# Antibody substitutions against an archaeal 16S rRNA aminocarboxypropyltransferase

The surface covered by the antibody Fv was a largely helical face of an archaeal 16S rRNA aminocarboxypropyltransferase, rich in carboxylates and arginines and bordered by loops bearing hydrophobic side chains. All structures and rankings here were computed, and no affinity was measured.

Target sequence: MECHVRYEGDDDPEKCTARKLARFDLVALHNSARETPSGIVLDPHAEQALSPADRRDADNRVVALDCSWETADAERFSLRGPHRALPFLVAANPVNYGTPFQLTTAEALAGACCVLGERDVAETLLSKFRWGHTFLELNDEPLRRYAACADSAEVVAVQSEYLADAD

Starting Fv: VH: EVQLVESGGDLVKPGGSLKLSCAASRFTFGGRSMSWVRQTPDKRLEWVATISYDGGSTYYPDSVKGRFTISRDNAKNTLYLQMSSLRSEDTAMYYCARFFMALFKYWGQGTSVTVSS VL: DVVMTQTPLSLPVSLGDQASISCRSSQSELQSNGIPIIHWYLQKPGQSPKVLMYKASNRASGVSDRFSGSGSGTDFTLKISRVEAEDLGVYFCSQWLGRITTFGAGTKLELK

Numbering is sequential along each chain. At the start, the heavy chain met target Glu141, Arg144, Arg145 and Asp165, and rested its CDR-H3 against Phe88, Val90, Leu138 and Tyr162. The light chain covered the target's Tyr97 loop and the stretch from Trp131 to Asp140. Each design was built on the running best and compared with it.

## Heavy Y53K

Heavy Y53K ranked worse than the starting Fv. Tyr53 in CDR-H2 had lain against target Arg144 and Arg145, and the lysine design could not be placed with confidence. An aromatic ring stacks well on arginine, whereas lysine probably brought unwelcome positive charge.

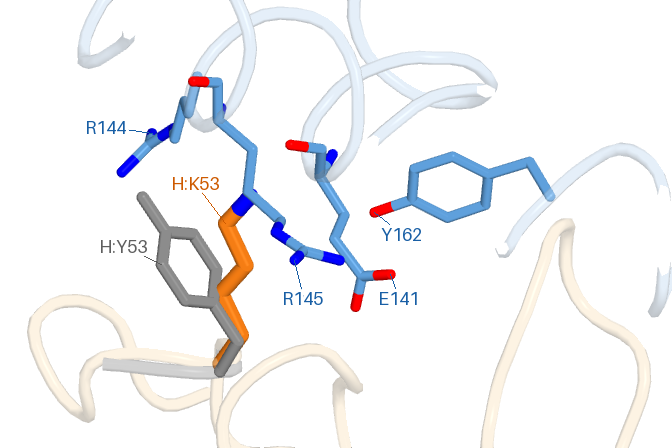
Heavy Y53K laid onto the earlier pose, with the old side chain gray, the new one orange and target Glu141, Arg144, Arg145 and Tyr162 blue. Here and below, any dashes link polar atoms that lie close in one sampled model; the discussion ignores those that don't recur across predictions.

## Light W96Y

Predicted affinity decreased with light W96Y. The CDR-L3 tryptophan had packed against target Glu137 and Leu138. No reliable pose emerged for tyrosine, but its smaller ring may have covered that patch less fully than the indole.

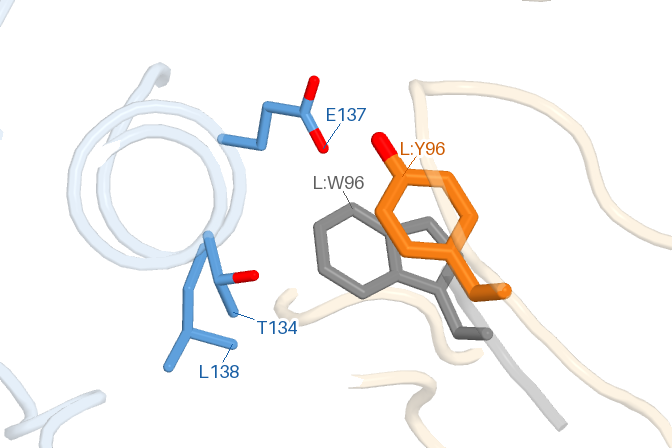
Light W96Y beside target Thr134, Glu137 and Leu138.

## Heavy S33A with light G34F/I35T

Heavy S33A with light G34F/I35T ranked worse, and its binding geometry was uncertain. Alanine lacked the hydroxyl with which heavy Ser33 had hydrogen-bonded to target Glu141. In CDR-L1, phenylalanine added bulk where Gly34 had skimmed target Arg130, His133 and Thr134, and threonine added polarity where Ile35 had packed against Pro94, Tyr97 and Trp131. Any of these could have been responsible.

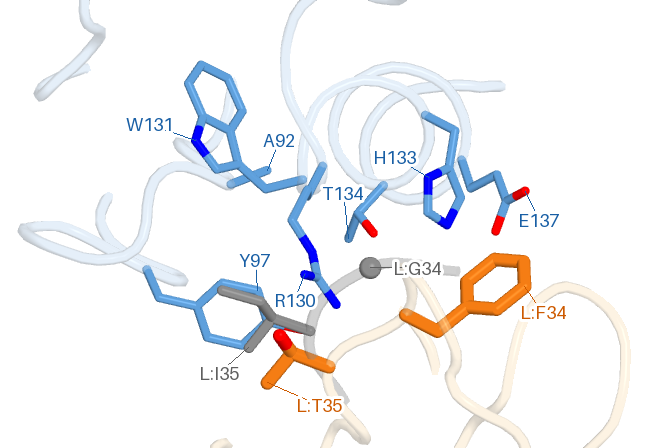
Light G34F/I35T near target Tyr97, Arg130, Trp131, His133 and Thr134.

## Light I35V

Light I35V increased predicted affinity and became the running best. Valine kept the contact with target Trp131, gave up Pro94 and Tyr97, and packed against Thr134, to which its backbone hydrogen bond also moved from Tyr97. Nearby, light Lys55 lost a hydrogen bond to the target Gly98 backbone but gained packing against Val90 and Tyr97. Removing a methylene apparently let CDR-L1 settle toward the helix.

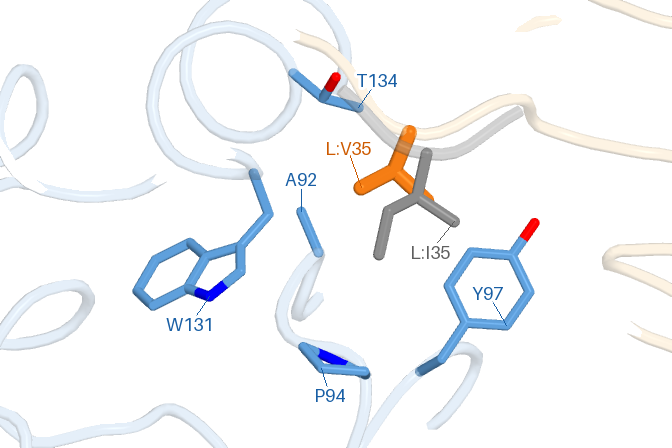
Light I35V among target Ala92, Pro94, Tyr97, Trp131 and Thr134.

## Light S61Y

With light S61Y, the design ranked far worse. Ser61 in CDR-L2 had only grazed target Asp167, and no dependable pose was found for tyrosine. The ring may have crowded the interface edge, but so slight an original contact does not explain so large a loss.

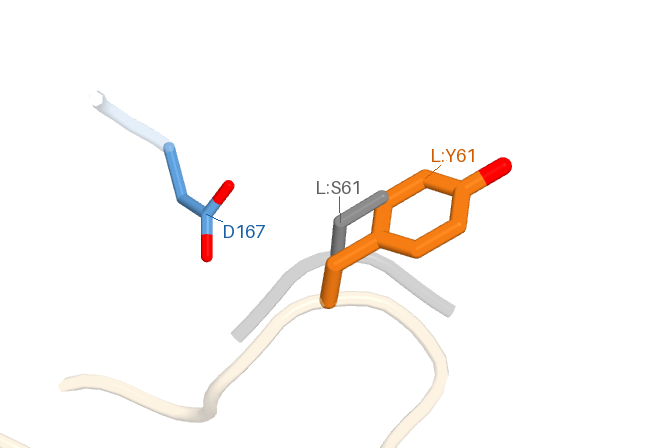
Light S61Y beside target Asp167.

## Heavy G31D

Heavy G31D sharply decreased predicted affinity. Gly31 in CDR-H1 had hydrogen-bonded through its backbone to target Arg145. Aspartate might seem a natural partner for arginine, yet the complex could no longer be modelled confidently. The site may have lacked room for a side chain or needed a backbone conformation that favors glycine.

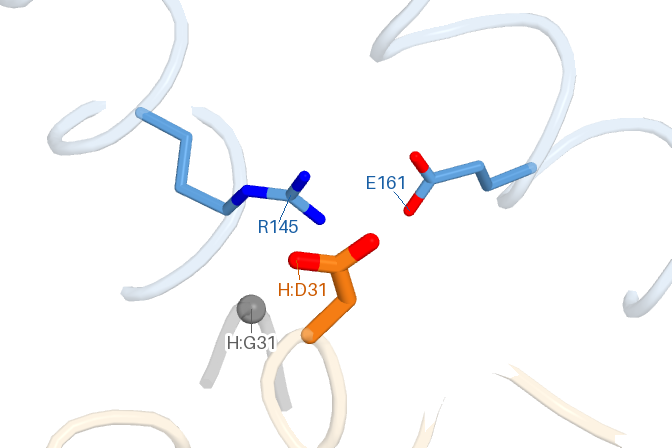
Heavy G31D near target Arg145 and Glu161.

## Heavy R32K with light N33Q/G34A

Although each substitution looked conservative, heavy R32K with light N33Q/G34A ranked far worse and gave no trustworthy pose. Heavy Arg32 had formed salt bridges with target Glu141 and Asp165 while packing against Tyr162, an arrangement lysine might struggle to reproduce without the broad guanidinium group. Light Asn33 had been peripheral, but Gly34 had shared a main-chain hydrogen bond with target Arg130 that a methyl could have disturbed. The individual effects were not separated.

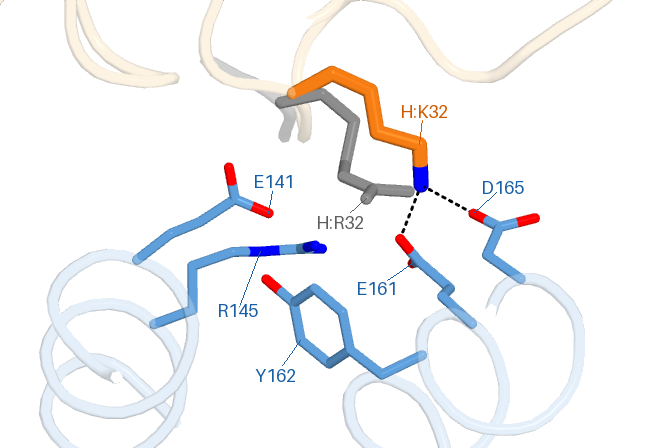
Heavy R32K among target Glu141, Arg145, Glu161, Tyr162 and Asp165.

## Heavy T28N

Heavy T28N ranked far better and joined light Val35 in the running best. Thr28 in CDR-H1 had scarcely reached target Glu161, whereas asparagine packed against it and made a hydrogen bond. The amide carries its donor farther from the backbone than threonine's hydroxyl, which likely brought the carboxylate within reach.

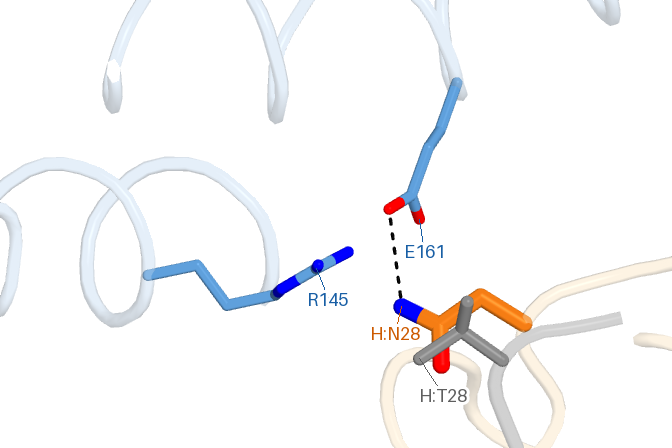
Heavy T28N beside target Arg145 and Glu161.

## Light P36L

Light P36L lowered predicted affinity. Both proline and leucine only brushed target Tyr97, but their neighbors shifted. Light Val35 exchanged its Trp131 packing and Thr134 hydrogen bond for packing against Tyr97, and light Glu29 lost a backbone hydrogen bond to target Arg130. Light Lys55 regained its bond to target Gly98. This partial reversal of the I35V rearrangement suggested that proline helped shape CDR-L1.

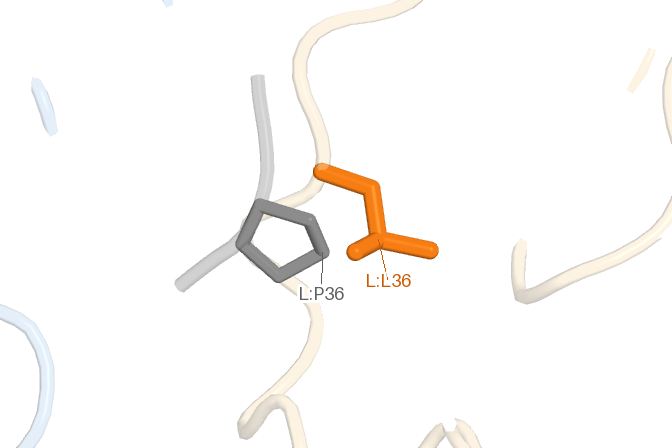
Light P36L, with no target residue close enough to be drawn.

## Heavy G31S/S57I with light V35I

A large decrease in predicted affinity followed heavy G31S/S57I with light V35I, and the pose was unresolved. The design again put a side chain on heavy Gly31, beside target Arg145, and replaced light Val35, packed against Arg130, Trp131 and Thr134, with the previously less favored isoleucine. Heavy Ser57 had made no stable contact. Earlier results made the other two positions the likelier causes, without proving either.

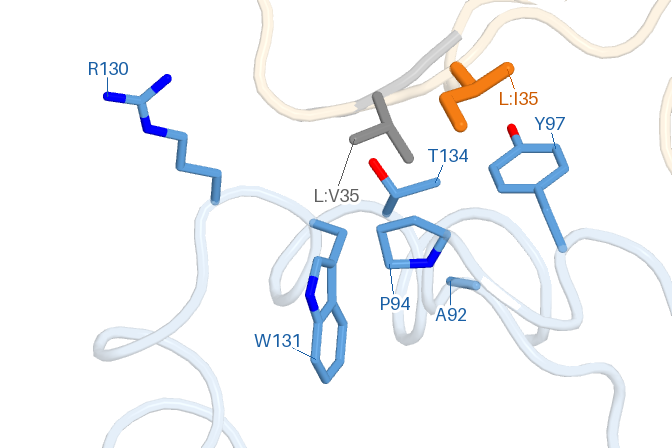
Light V35I among target Pro94, Tyr97, Arg130, Trp131 and Thr134.

## Heavy Y53W/R98G with light G98A

Heavy Y53W/R98G with light G98A ranked far worse. Heavy Trp53 preserved the packing against target Glu141, Arg144 and Arg145, and light Ala98 remained marginal to Glu137. Glycine at heavy 98, however, erased the CDR-H3 salt bridge to target Asp165, although heavy Tyr106 picked up a hydrogen bond there. That loss was the most plausible cause, but it was not isolated, and light Glu29, Lys55 and Asn58 also lost contacts.

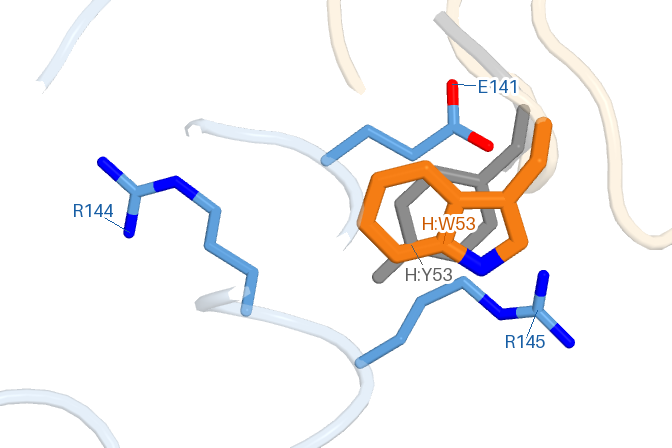
Heavy Y53W against target Glu141, Arg144 and Arg145.

## Light I100R

Predicted affinity was essentially unchanged by light I100R, which was not kept. Neither side chain made lasting contact from this CDR-L3 position, so the added charge found no partner despite the acidic surface. Small contact changes elsewhere had no evident net effect.

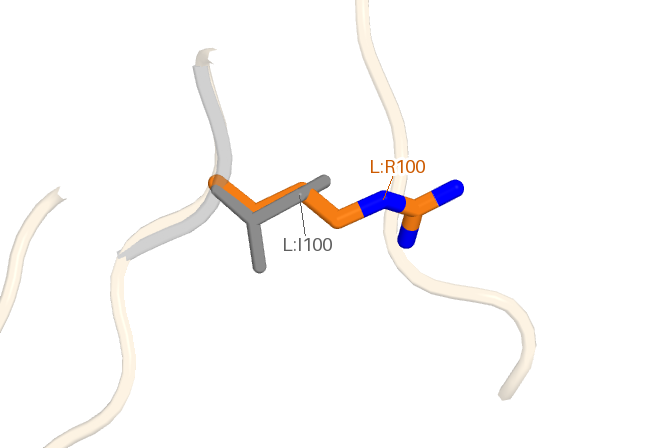
Light I100R, with no target residue near enough to show.

## Light R99Y

Light R99Y ranked about level with the running best and did not replace it. Tyrosine retained the packing against target Glu137 but gave up arginine's salt bridges to Glu137 and Asp140. Those pairs apparently contributed little overall, perhaps because water competed for them.

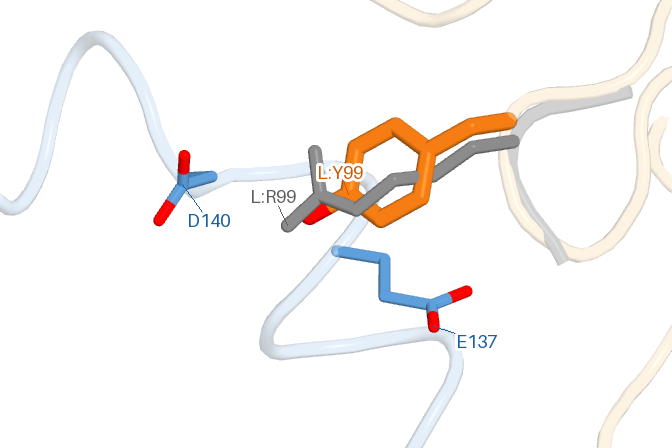
Light R99Y beside target Glu137 and Asp140.

## Heavy S33T with light G98H/R99Y

Heavy S33T with light G98H/R99Y increased predicted affinity, and all three substitutions entered the running best. Heavy Thr33 preserved serine's backbone and side-chain hydrogen bonds to target Glu141. Light His98 hydrogen-bonded to target Glu137, which glycine had hardly approached, while Tyr99 again packed there without the salt bridges. Since R99Y alone had been neutral, the histidine bond was an attractive explanation, though the threonine or the combination could also have mattered.

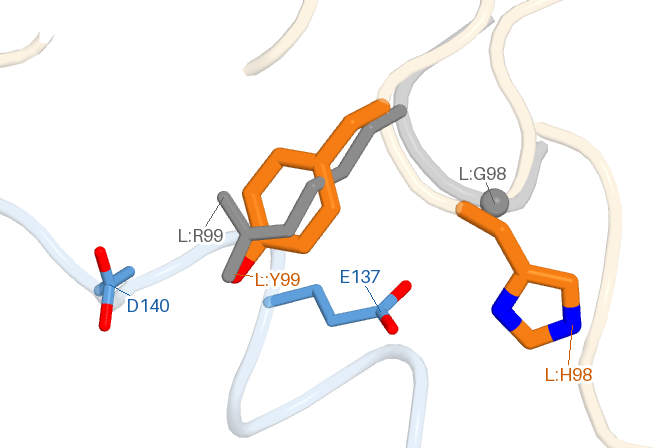
Light G98H/R99Y beside target Glu137 and Asp140.

## Heavy Y53K/K105L with light K55Y

The design carrying heavy Y53K/K105L and light K55Y ranked worse. Heavy Lys53 traded the ring's packing for a salt bridge to target Glu161, close to the like-charged Arg145. Meanwhile heavy Asn28, Gly31 and Arg32 lost their bonds to Glu161, Arg145 and Glu141, respectively. Heavy Leu105 lost lysine's hydrogen bond to the target Asp165 backbone. Light Tyr55 extended its packing to target Val90 and Leu138 but forfeited a hydrogen bond to the Ala91 backbone. The added packing apparently could not offset the polar losses.

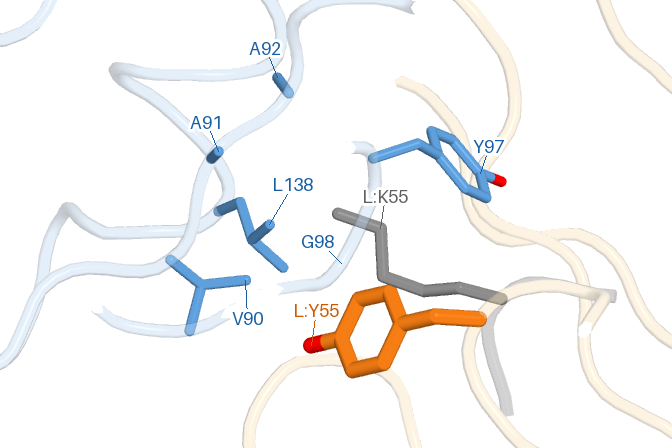
Light K55Y among target Val90, Ala91, Tyr97, Gly98 and Leu138.

## Heavy Y106W with light N33P/Y99L

Predicted affinity fell with heavy Y106W and light N33P/Y99L. Heavy Trp106 packed against target Asp165, which tyrosine had only skirted, and light Leu99 still lay against Glu137. Light Pro33 stayed loosely near target Arg130 but left His133, while light Ile37 lost its packing against Thr134. Proline may have strained CDR-L1, though these modest changes identified no clear cause.

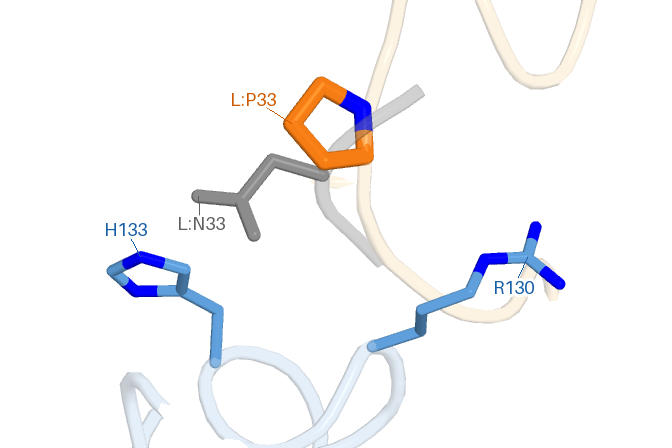
Light N33P near target Arg130 and His133.

## Light A56L

Light A56L made no appreciable difference to the ranking and was not carried forward. Alanine in CDR-L2 had no persistent target contact, and leucine just reached target Val95, probably burying too little surface to help. Light Lys55 also lost its packing against target Tyr97.

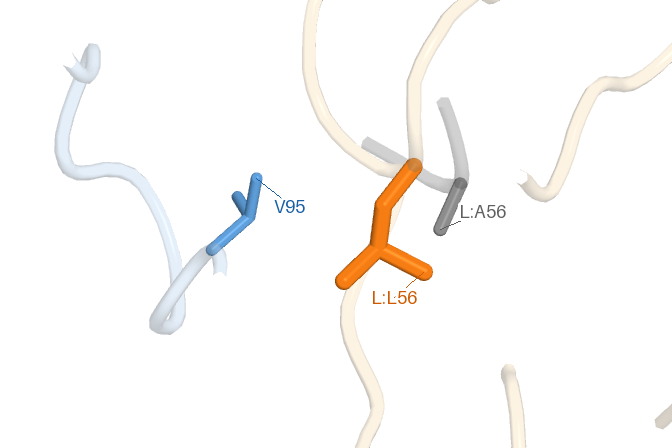
Light A56L near target Val95.

## What the predictions favor against this target

The best design overall carried heavy T28N/S33T and light I35V/G98H/R99Y. It ranked far better than the starting Fv, and its interface was predicted with confidence.

Final Fv: VH: EVQLVESGGDLVKPGGSLKLSCAASRFNFGGRTMSWVRQTPDKRLEWVATISYDGGSTYYPDSVKGRFTISRDNAKNTLYLQMSSLRSEDTAMYYCARFFMALFKYWGQGTSVTVSS VL: DVVMTQTPLSLPVSLGDQASISCRSSQSELQSNGVPIIHWYLQKPGQSPKVLMYKASNRASGVSDRFSGSGSGTDFTLKISRVEAEDLGVYFCSQWLHYITTFGAGTKLELK

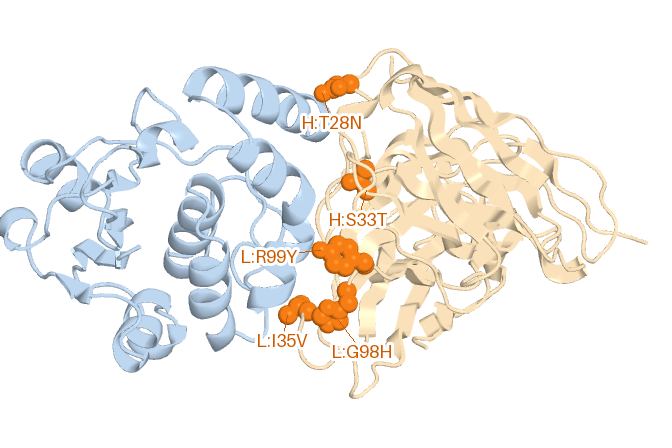
The final complex, with the target pale blue, the binder pale orange and side chains that differ from the start as orange spheres.

On the heavy chain, the predictions favored well-placed donors for the target's carboxylates: asparagine at 28 for Glu161, a hydroxyl at 33 for Glu141, and arginines at 32 for Glu141 and Asp165 and at 98 for Asp165. Gly31 and an aromatic ring at 53 suited the Arg144 and Arg145 patch. Heavy Phe100 and Met101 covered target Phe88, Tyr162 and Val90, but were never varied.

On the light chain, they favored a compact CDR-L1 with Gly34, Val35 and Pro36 along the target's Arg130 to Thr134 stretch, and tryptophan at 96 over Glu137 and Leu138. Histidine at 98 offered a hydrogen bond to Glu137, while position 99 accepted arginine or tyrosine. Light Lys55 and heavy Lys105 supplied hydrogen bonds to the target backbone. Preferences drawn only from combined substitutions remain tentative.

The predictions argued against side chains at heavy 31, lysine at heavy 53, tyrosine at light 61 or 96, and loosening CDR-L1 at its proline. Extra charge or bulk that barely reached the target, or missed it, brought no predicted gain.